# An antibody Fv against an Lrp/AsnC family regulator

The starting design is an antibody Fv whose heavy and light chains sit across several surface loops of its target, an Lrp/AsnC family transcriptional regulator from Pseudomonadota. The structures and binding effects described here, however plausible, are computed rather than measured.

Target sequence: MKQAGILRIVAVVDPTEVRYKADAMIGIKVAPGYSVEQVSKRLGESPDVVYILWVTGRYDLLIEIVTNDMQKFHQFLEKEIHSQPDIAASETMSVLKNFKNQFLLKYDWN

Starting design: VH: QVQLQQSGPGLVKPSGTLSLTCAVSGASIGSRDFWSWVRQSPGRGLEWIGGIVLAINTNYSPSLKSRVTMSVDQPKNQFSLHLTSVTAADTAVYYCARHWGNNVYWGQGTLVTVSS VL: DIQLTQSPSSLSVSVGDRVTITCRASQAISYSLAWYQQKPGKAPKLLLYAADWLQSGVPSRFSGSGSGTDFTLTISSLQPEDFATYYCQHYDELFFFGGGTKVEIK

Co-folded model of the target and the binder:
């Protein structure tokens, strides 16, 4: 990695419509017999998954997947979500608009 | 349809080894399936023994960990339980189970009695 | 180690009654709790998982609630086939069962 902290401020310069064709949140219920840590590790291997959160409430995990190809998105859902034994249930919520994306940084980022 | 058929001796002598096998039909034992053993003592509730996700990890109940081994034989489509140094407290009905998503598939149960 | 304490240990009830069974965890377990039904001589049957998610094929008279340490299974109107023993279970990489609650005919 280049110098710490320099890359987190740069926005993608290409229009989102051209580069990012799918942006979705997926709520996940982890199946009995598996841990949140195991499922998070497996899902984190996908480069299109931008974050994974362990949450309270209706779901165990919330993930966001961003890709520039709807076929890749549908393949992700089929292969990594719907055909996996470690997921009991899921709900896909397409992102219509991102109103705020704040990245919290400490001034001693290094 | 997935079916689990248990086999193994129903009588084991104290200090011996309890050995049970669960044969699976209607599905192949996969590399990411979760397989487990549970037991139920007469007059007691359910007790989880351990579980295995093939090629990933094996976990045993802390109370049994020193005496229990589980294994998978993929070519035979079977998984097995071995419990060593048994006493009368190990007398129970033993169940194998397959977990896939929110589905649980149970074996028929095997009563194992530990007696002289 | 997580201990699950079920209350009551047994119930005598009539068809049509509302049945409430509680399960208390020795430490917070979020929503990682399942409920099983077991009839004599049979393997346990999963009723609910994730505290309140109903398993496919389970009648809607069964419901669950709770999070953290205190959990409840409710049968809104008991049917003849519901006389059984009910177990709560915490799940993760390790499983822990409650002591069971026997629901029997009054």
């Amino acid at each position: 990695m280049k110098q710490a902290g320099i890359l987190r401020i740069v926005a993608v310069v290409d229009p989102t419509e051209v580069r990012y064709k799918a942006d979705a949140m997926i709520g996940i219920k982890v199946a009995p017999g598996y841990s949140v840590e195991q499922v998070s590790k497996r899902l984190g291997e996908s480069p299109d998954v931008v974050y994974i959160l362990w949450v309270t409430g209706r779901y165990d995990l919330l993930i966001e997947i961003v890709t520039n190809d709807m076929q890749k998105f549908h393949q992700f859902l089929e292969k990594e979500i719907h055909s996996q034994p470690d997921i009991a249930a899921s709900e896909t919520m397409s992102v219509l608009k991102n109103f705020k994306n704040q990245f919290l940084l400490k001034y001693d980022w290094n | 349809q997935v079916q689990l058929q248990q086999s193994g001796p129903g009588l084991v002598k104290p200090s011996g080894t309890l050995s049970l096998t669960c044969a699976v039909s209607g599905a192949s034992i996969g590399s990411r399936d979760f397989w487990s053993w549970v037991r139920q003592s007469p007059g007691r509730g359910l007790e989880w023994i351990g579980g295995i996700v093939l090629a990933i990890n094996t976990n045993y109940s802390p109370s049994l960990k020193s005496r229990v081994t589980m294994s998978v034989d993929q070519p035979k489509n079977q998984f097995s339980l071995h419990l060593t140094s048994v006493t009368a407290a190990d007398t129970a009905v033993y169940y194998c189970a397959r977990h896939w998503g929110n589905n649980v598939y149970w074996g028929q149960g095997t009563l194992v009695t530990v007696s002289s | 180690d997580i201990q699950l304490t079920q209350s009551p240990s047994s119930l005598s009830v009539s068809v049509g009654d509302r049945v409430t069974i509680t399960c208390r965890a020795s430490q917070a377990i979020s929503y990682s709790l399942a409920w099983y039904q077991q009839k004599p001589g049979k393997a346990p049957k999963l009723l609910l998982y994730a505290a309140d998610w109903l398993q496919s094929g389970v009648p809607s008279r069964f419901s669950g609630s709770g999070s953290g340490t205190d959990f409840t299974l409710t049968i809104s109107s008991l049917q003849p086939e519901d006389f059984a023993t009910y177990y709560c279970q915490h799940y993760d990489e390790l499983f822990f069962f409650g002591g069971g609650t026997k629901v029997e005919i009054k």

Residues are numbered sequentially along each chain. Heavy Arg32, Phe34 and Val53 gather around target Tyr34, while heavy CDR3 follows the target from Ser83 to Ala88. Light Tyr91 and Phe95 meet target Pro32, and light Trp53 rests against target Lys29, Arg58, Tyr59 and Ala89.

Each round mutates the parent sequence, the best design so far, and is compared with it. Mutations carry forward only when they improve on that parent.

## The CDR3 loops and light CDR2

How does heavy G101L affect the thermodynamic favourability of binding? It is predicted to go down. Heavy Gly101 makes a backbone hydrogen bond with target Pro85, and with leucine the antibody cannot be placed reliably. A bulky side chain may not fit where the backbones approach so closely.

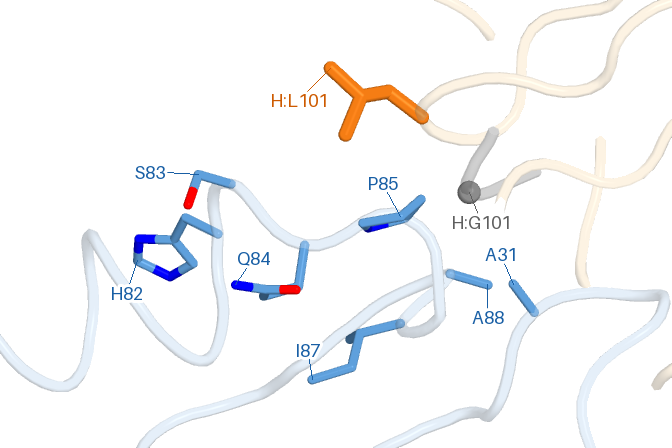
Heavy G101L near target Pro85, Ile87 and Ala88, with the old residue gray, the new one orange and the target's residues blue. Each close-up shows one of several predicted models, with close polar atoms joined by dashes; the text follows the consensus of the predictions, so the two can differ.

Does light D92H strengthen the antibody's hold? No, predicted binding gets weaker. Light Asp92 lies near target Glu37, so removing its negative charge might seem helpful. The histidine variant has no dependable pose, however, and the contacts leave the loss unexplained.

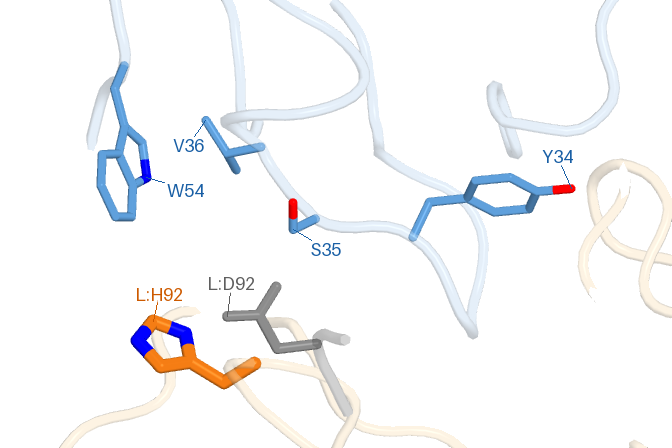
Light D92H beside target Tyr34, Ser35 and Val36.

Is binding up, down or flat after light D52R and W53M? Down, by prediction. Light Asp52 forms a salt bridge with target Arg58, which light Trp53 also touches. The variant's placement is uncertain. Both charge repulsion and the missing aromatic ring could contribute.

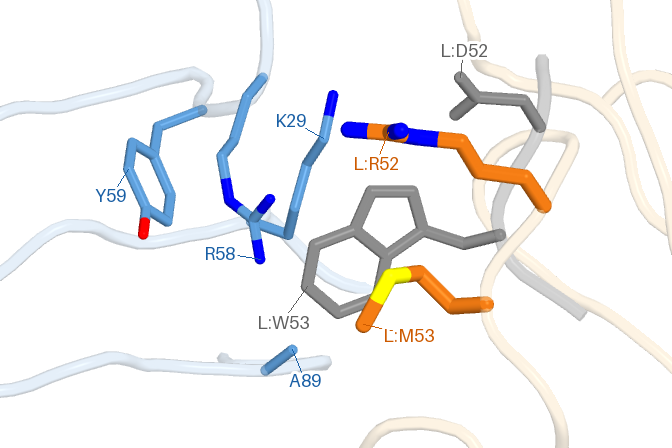
Light D52R and W53M with target Lys29, Arg58, Tyr59 and Ala89.

How do heavy G101S and light E93N affect the favourability of binding? It is predicted to stay about level, so neither is kept. Heavy Ser101 preserves the bond to target Pro85 and adds one to the backbone of target Ile87. Light Asn93 loses glutamate's contacts with target Ser35 and Gln38. Gain and loss may cancel.

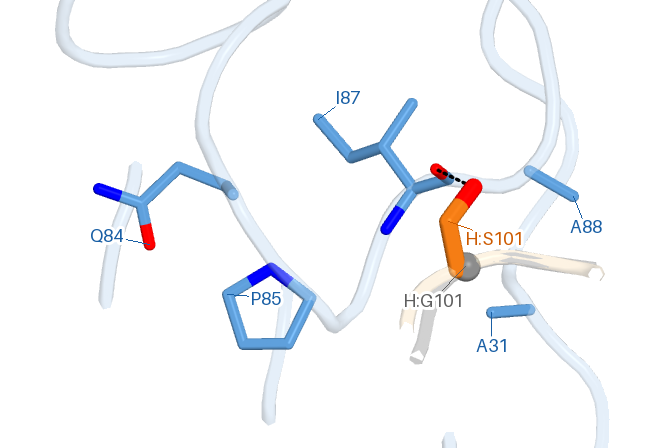
Heavy G101S beside target Pro85, Ile87 and Ala88.

Does light W53R tighten the hold? No, modelled binding weakens. The tryptophan's broad packing gives way to a complex with no trustworthy arrangement. Arginine would put positive charge beside target Lys29 and Arg58, whose long side chains probably prefer lying against a neutral ring.

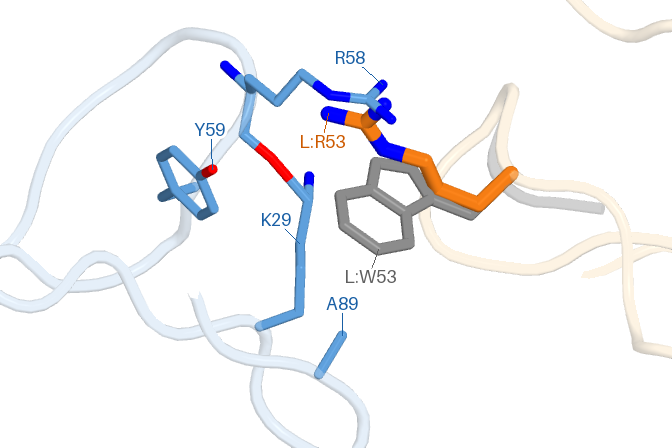
Light W53R overlaid on the parent's pose, with target Lys29, Arg58, Tyr59 and Ala89.

Up, down or flat: where does binding go with heavy W100R and light Y91W? Up, in the prediction, and both join the parent sequence. Heavy Trp100 lies against target Ser83, Gln84 and Pro85; arginine keeps the proline contact and donates a hydrogen bond to the serine's backbone. Light Trp91 offers target Pro32 a larger ring.

Elsewhere, heavy Asn57 gains a hydrogen bond to target Gly33 and light Ser32 gains one to target Lys29, while heavy Phe34 leaves target Tyr34. This round alone cannot divide the credit.

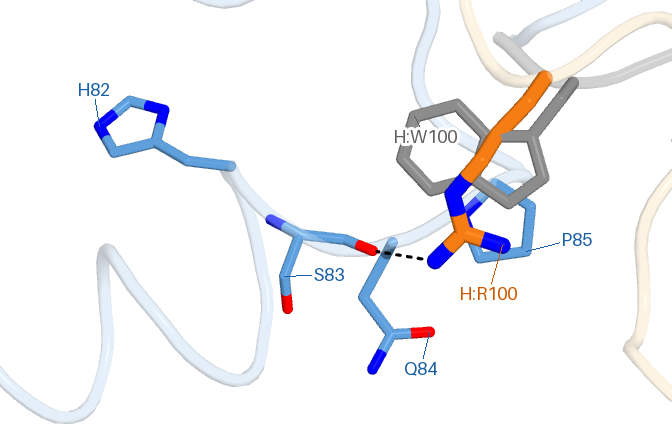
Heavy W100R with target Ser83, Gln84 and Pro85.

What does light F95L do to the favourability of binding? It rises greatly in the prediction, and the mutation is carried forward. Leucine touches target Pro32 just as phenylalanine does, but heavy His99 now reaches that proline too. The smaller, branched side chain may let both chains close more snugly around it.

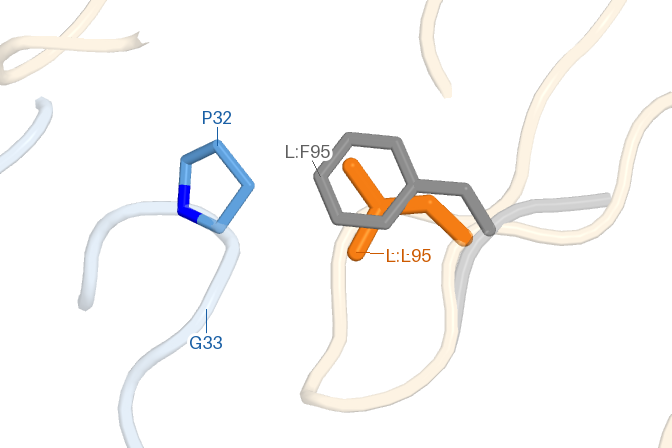
Light F95L beside target Pro32 and Gly33.

## The CDR1 loops and the contacts around target Pro32 and Pro85

Do heavy R32V and light L95M strengthen binding? No, it is predicted to be far weaker. Heavy Arg32 forms a salt bridge with target Asp86, hydrogen-bonds to target Gln84 and leans on target Pro85. Valine cannot supply those polar links, and methionine alters the group facing target Pro32. With no reliable pose, the cause stays open.

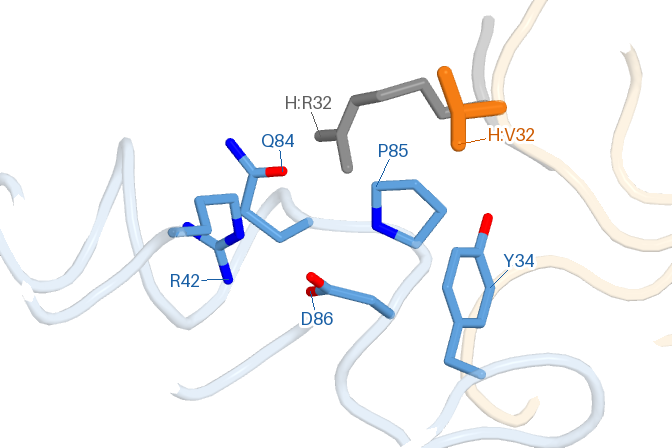
Heavy R32V among target Tyr34, Gln84, Pro85 and Asp86.

Does binding rise, fall or hold steady after light W53Q and L95W? It falls steeply in the calculation, and no convincing placement emerges. Glutamine removes the ring lying against target Lys29 and Arg58, while tryptophan may crowd target Pro32. Either could be responsible.

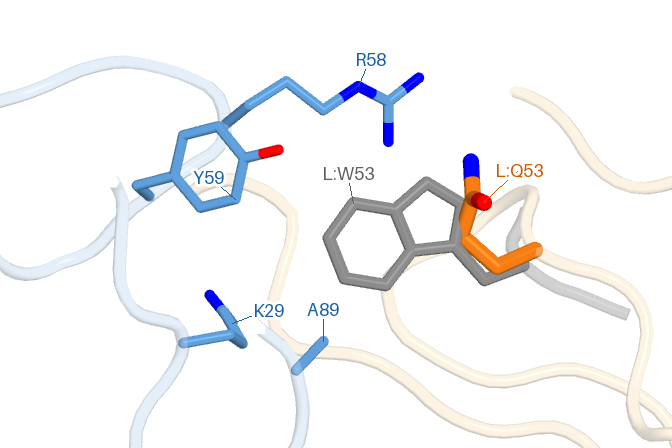
Light W53Q overlaid on the parent's pose, with target Lys29, Arg58, Tyr59 and Ala89.

How favourable is binding with heavy S31G and R100I? Much less so, as modelled. Heavy Ser31 only grazes target Pro85, and glycine makes no lasting contact. Heavy Ile100 still touches that proline, but its hydrocarbon side chain cannot hydrogen-bond to target Ser83. Heavy Arg32 also slips off the proline, suggesting that the whole patch loosens.

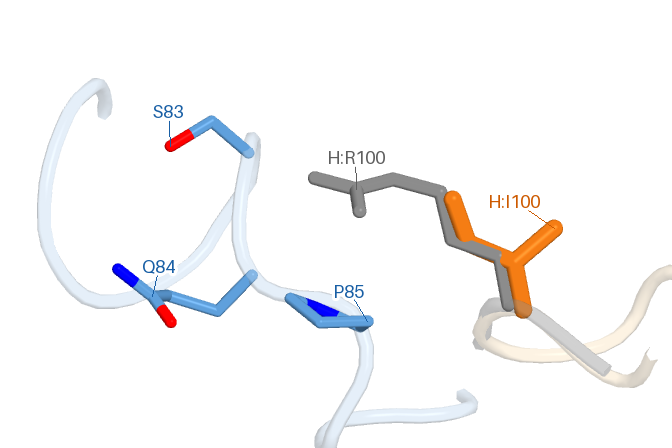
Heavy R100I with target Ser83, Gln84 and Pro85.

Do heavy G101S and light L95V improve the grip? No, predicted binding is much weaker. Heavy Ser101 adds hydrogen bonds to the backbone of target Ile87 and Ala88, and light Trp91 gains contacts too. However, light Val95 and heavy His99 both lose target Pro32, and heavy Asn102 loses target Ala88. Since the serine is tolerated in its earlier pairing, valine's shorter reach is the likelier cause, though it is not tested alone.

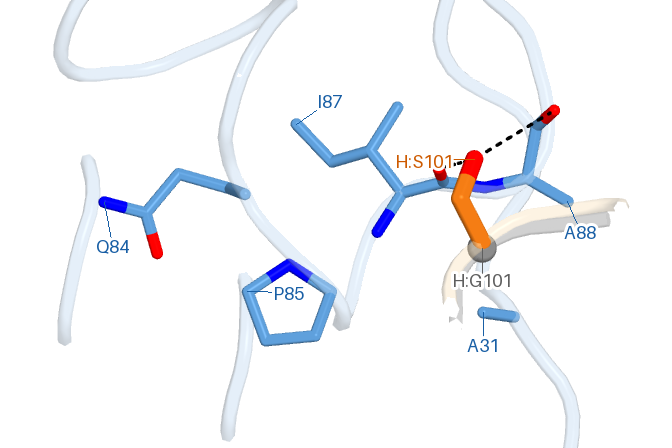
Heavy G101S near target Pro85, Ile87 and Ala88.

Up, down or flat after light Y31R? Predicted binding is down. Light Tyr31 covers target Gly57 and Arg58. Arginine keeps only the latter contact and brings like charges together, while light Asp52 loses its salt bridge to that same residue. Added positive charge appears to suit this patch poorly.

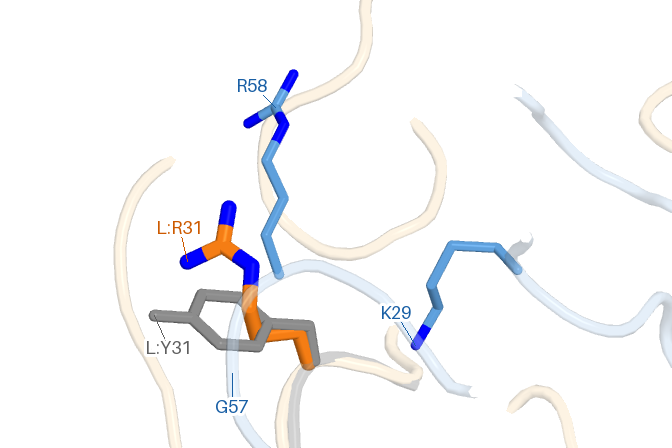
Light Y31R beside target Lys29, Gly57 and Arg58.

## Heavy CDR1 and CDR2 along target Gly33 to Gln38

How do heavy R32Y and V53I change the favourability of binding? It is computed to drop. Both positions keep their contacts with target Tyr34, but heavy Tyr32 lacks arginine's links to target Gln84, Pro85 and Asp86. Heavy Asn57 also loses its hydrogen bonds, and heavy Phe34 leaves target Pro32. Either mutation could cause these neighbouring losses.

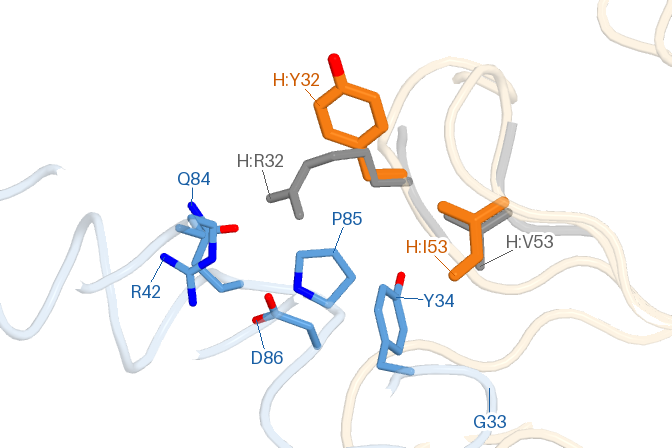
Heavy R32Y and V53I with target Gly33, Tyr34, Pro85 and Asp86.

Do heavy N57Q and light E93K give a firmer hold? No, the expected hold is weaker. Heavy Gln57 retains the hydrogen bonds to target Gly33 and Gln38, and light Lys93 still touches target Ser35. The only contact lost is between heavy Phe34 and target Pro32, so the longer amide or the reversed charge may act indirectly.

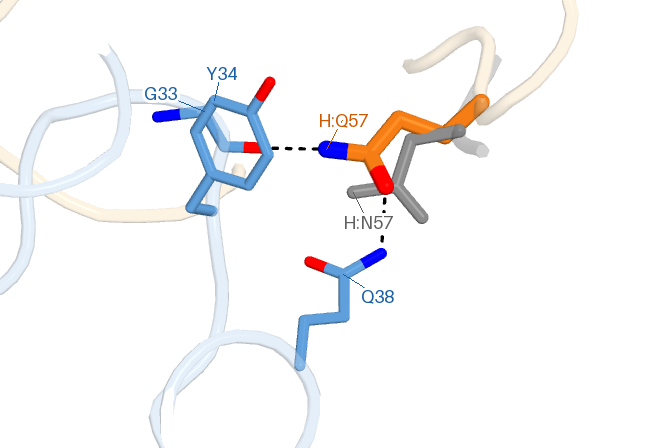
Heavy N57Q beside target Gly33, Tyr34 and Gln38.

Is binding up, down or flat with heavy R32T alone? Down, as predicted by the model. Threonine keeps the backbone hydrogen bond to target Tyr34 but gives up target Gln84, Pro85 and Asp86. Arginine's reach and salt bridge therefore seem worth more than any repulsion from nearby target Arg42.

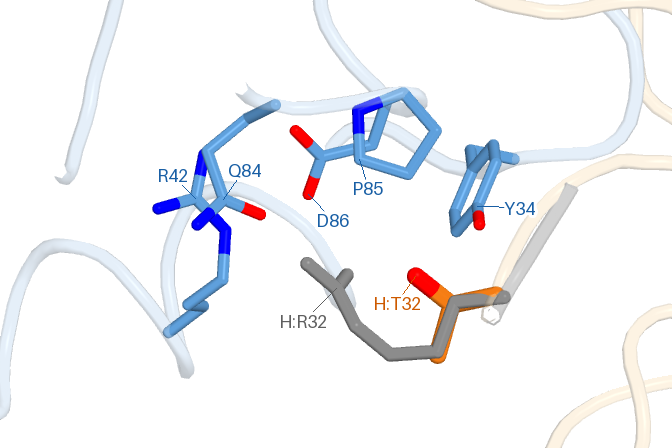
Heavy R32T among target Tyr34, Arg42, Gln84, Pro85 and Asp86.

## The CDR3 side chains facing the target's prolines

How does reverting light W91Y affect the favourability of binding? It goes down sharply in the prediction. Tyrosine still meets target Pro32, but heavy His99 loses that proline, light Ser32 loses target Lys29, and light Trp53 loses target Tyr59. The larger ring apparently supports contacts well beyond its own.

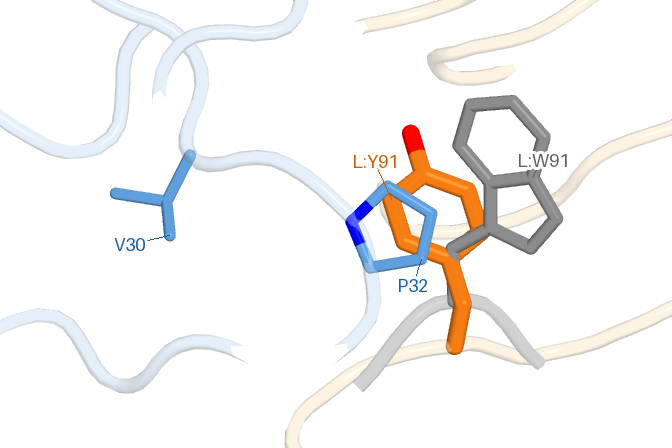
Light W91Y with target Val30 and Pro32.

Does light L95M by itself strengthen binding? No, computed binding weakens. Methionine reaches target Pro32 and heavy Ile56 gains target Tyr34, yet heavy His99 and Asn102 come away from target Pro32 and Ala88, respectively. Leucine's branched shape probably matters as well as its hydrophobicity. The drop is smaller than when heavy R32V accompanies it, suggesting that the valine carries its own cost.

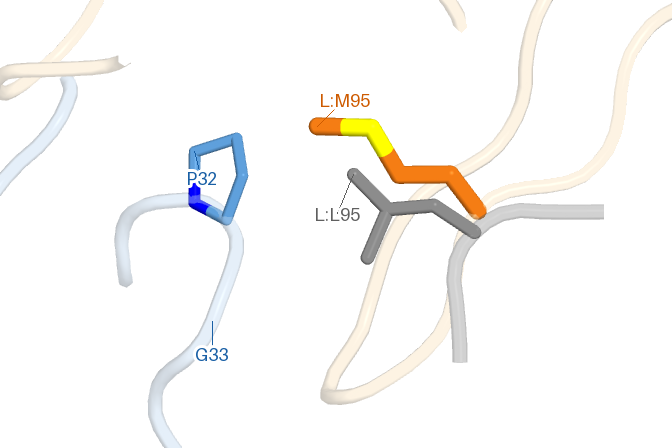
Light L95M beside target Pro32 and Gly33.

Up, down or flat with the reversion heavy R100W? Modelled binding is down. Tryptophan spreads over target Ser83, Gln84 and Pro85, and heavy Phe34 regains target Tyr34. Lost are arginine's hydrogen bond to target Ser83 and those from heavy Asn57 to target Gly33 and Gln38. These polar links seem to outweigh the extra packing.

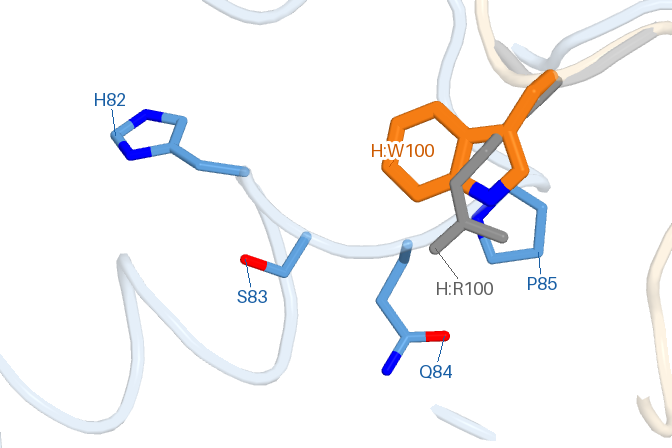
Heavy R100W with target Ser83, Gln84 and Pro85.

## The whole interface

The best design carries heavy W100R, light Y91W and light F95L, and is predicted to bind far better than the starting design, with a confidently modelled interface.

Final design: VH: QVQLQQSGPGLVKPSGTLSLTCAVSGASIGSRDFWSWVRQSPGRGLEWIGGIVLAINTNYSPSLKSRVTMSVDQPKNQFSLHLTSVTAADTAVYYCARHRGNNVYWGQGTLVTVSS VL: DIQLTQSPSSLSVSVGDRVTITCRASQAISYSLAWYQQKPGKAPKLLLYAADWLQSGVPSRFSGSGSGTDFTLTISSLQPEDFATYYCQHWDELLFFGGGTKVEIK

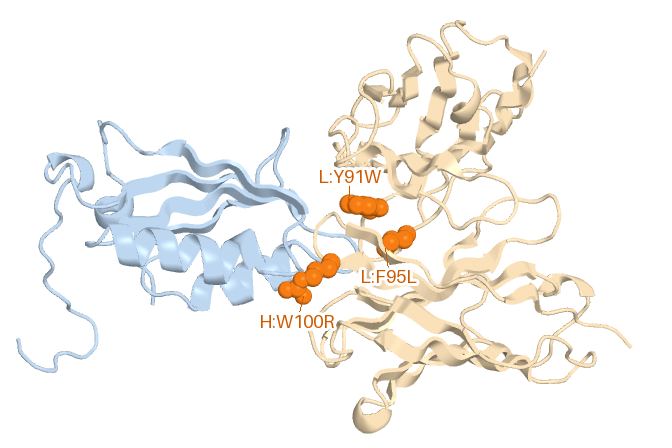
The final complex, with the target pale blue, the antibody pale orange, and heavy W100R, light Y91W and light F95L as orange spheres.

What does this target want from a binder? The predictions favour a closely fitted enclosure for target Pro32, built from a large aromatic ring at light 91, leucine at light 95, and heavy Phe34 and His99. Touching the proline is not enough: tyrosine at light 91 and phenylalanine or methionine at light 95 all touch it yet fare worse.

Along target Ser83 to Asp86, they favour arginines at heavy 32 and 100, which combine packing on target Pro85 with polar bonds, and a small residue at heavy 101. Around target Lys29 and Arg58, they favour aromatic rings at light 31 and 53 and retaining the acidic light Asp52.

The changes to avoid, on these predictions, are positive charge near target Arg58, bulk at heavy 101, replacement of either heavy-chain arginine, and any that buys new hydrogen bonds at the expense of the fit around target Pro32.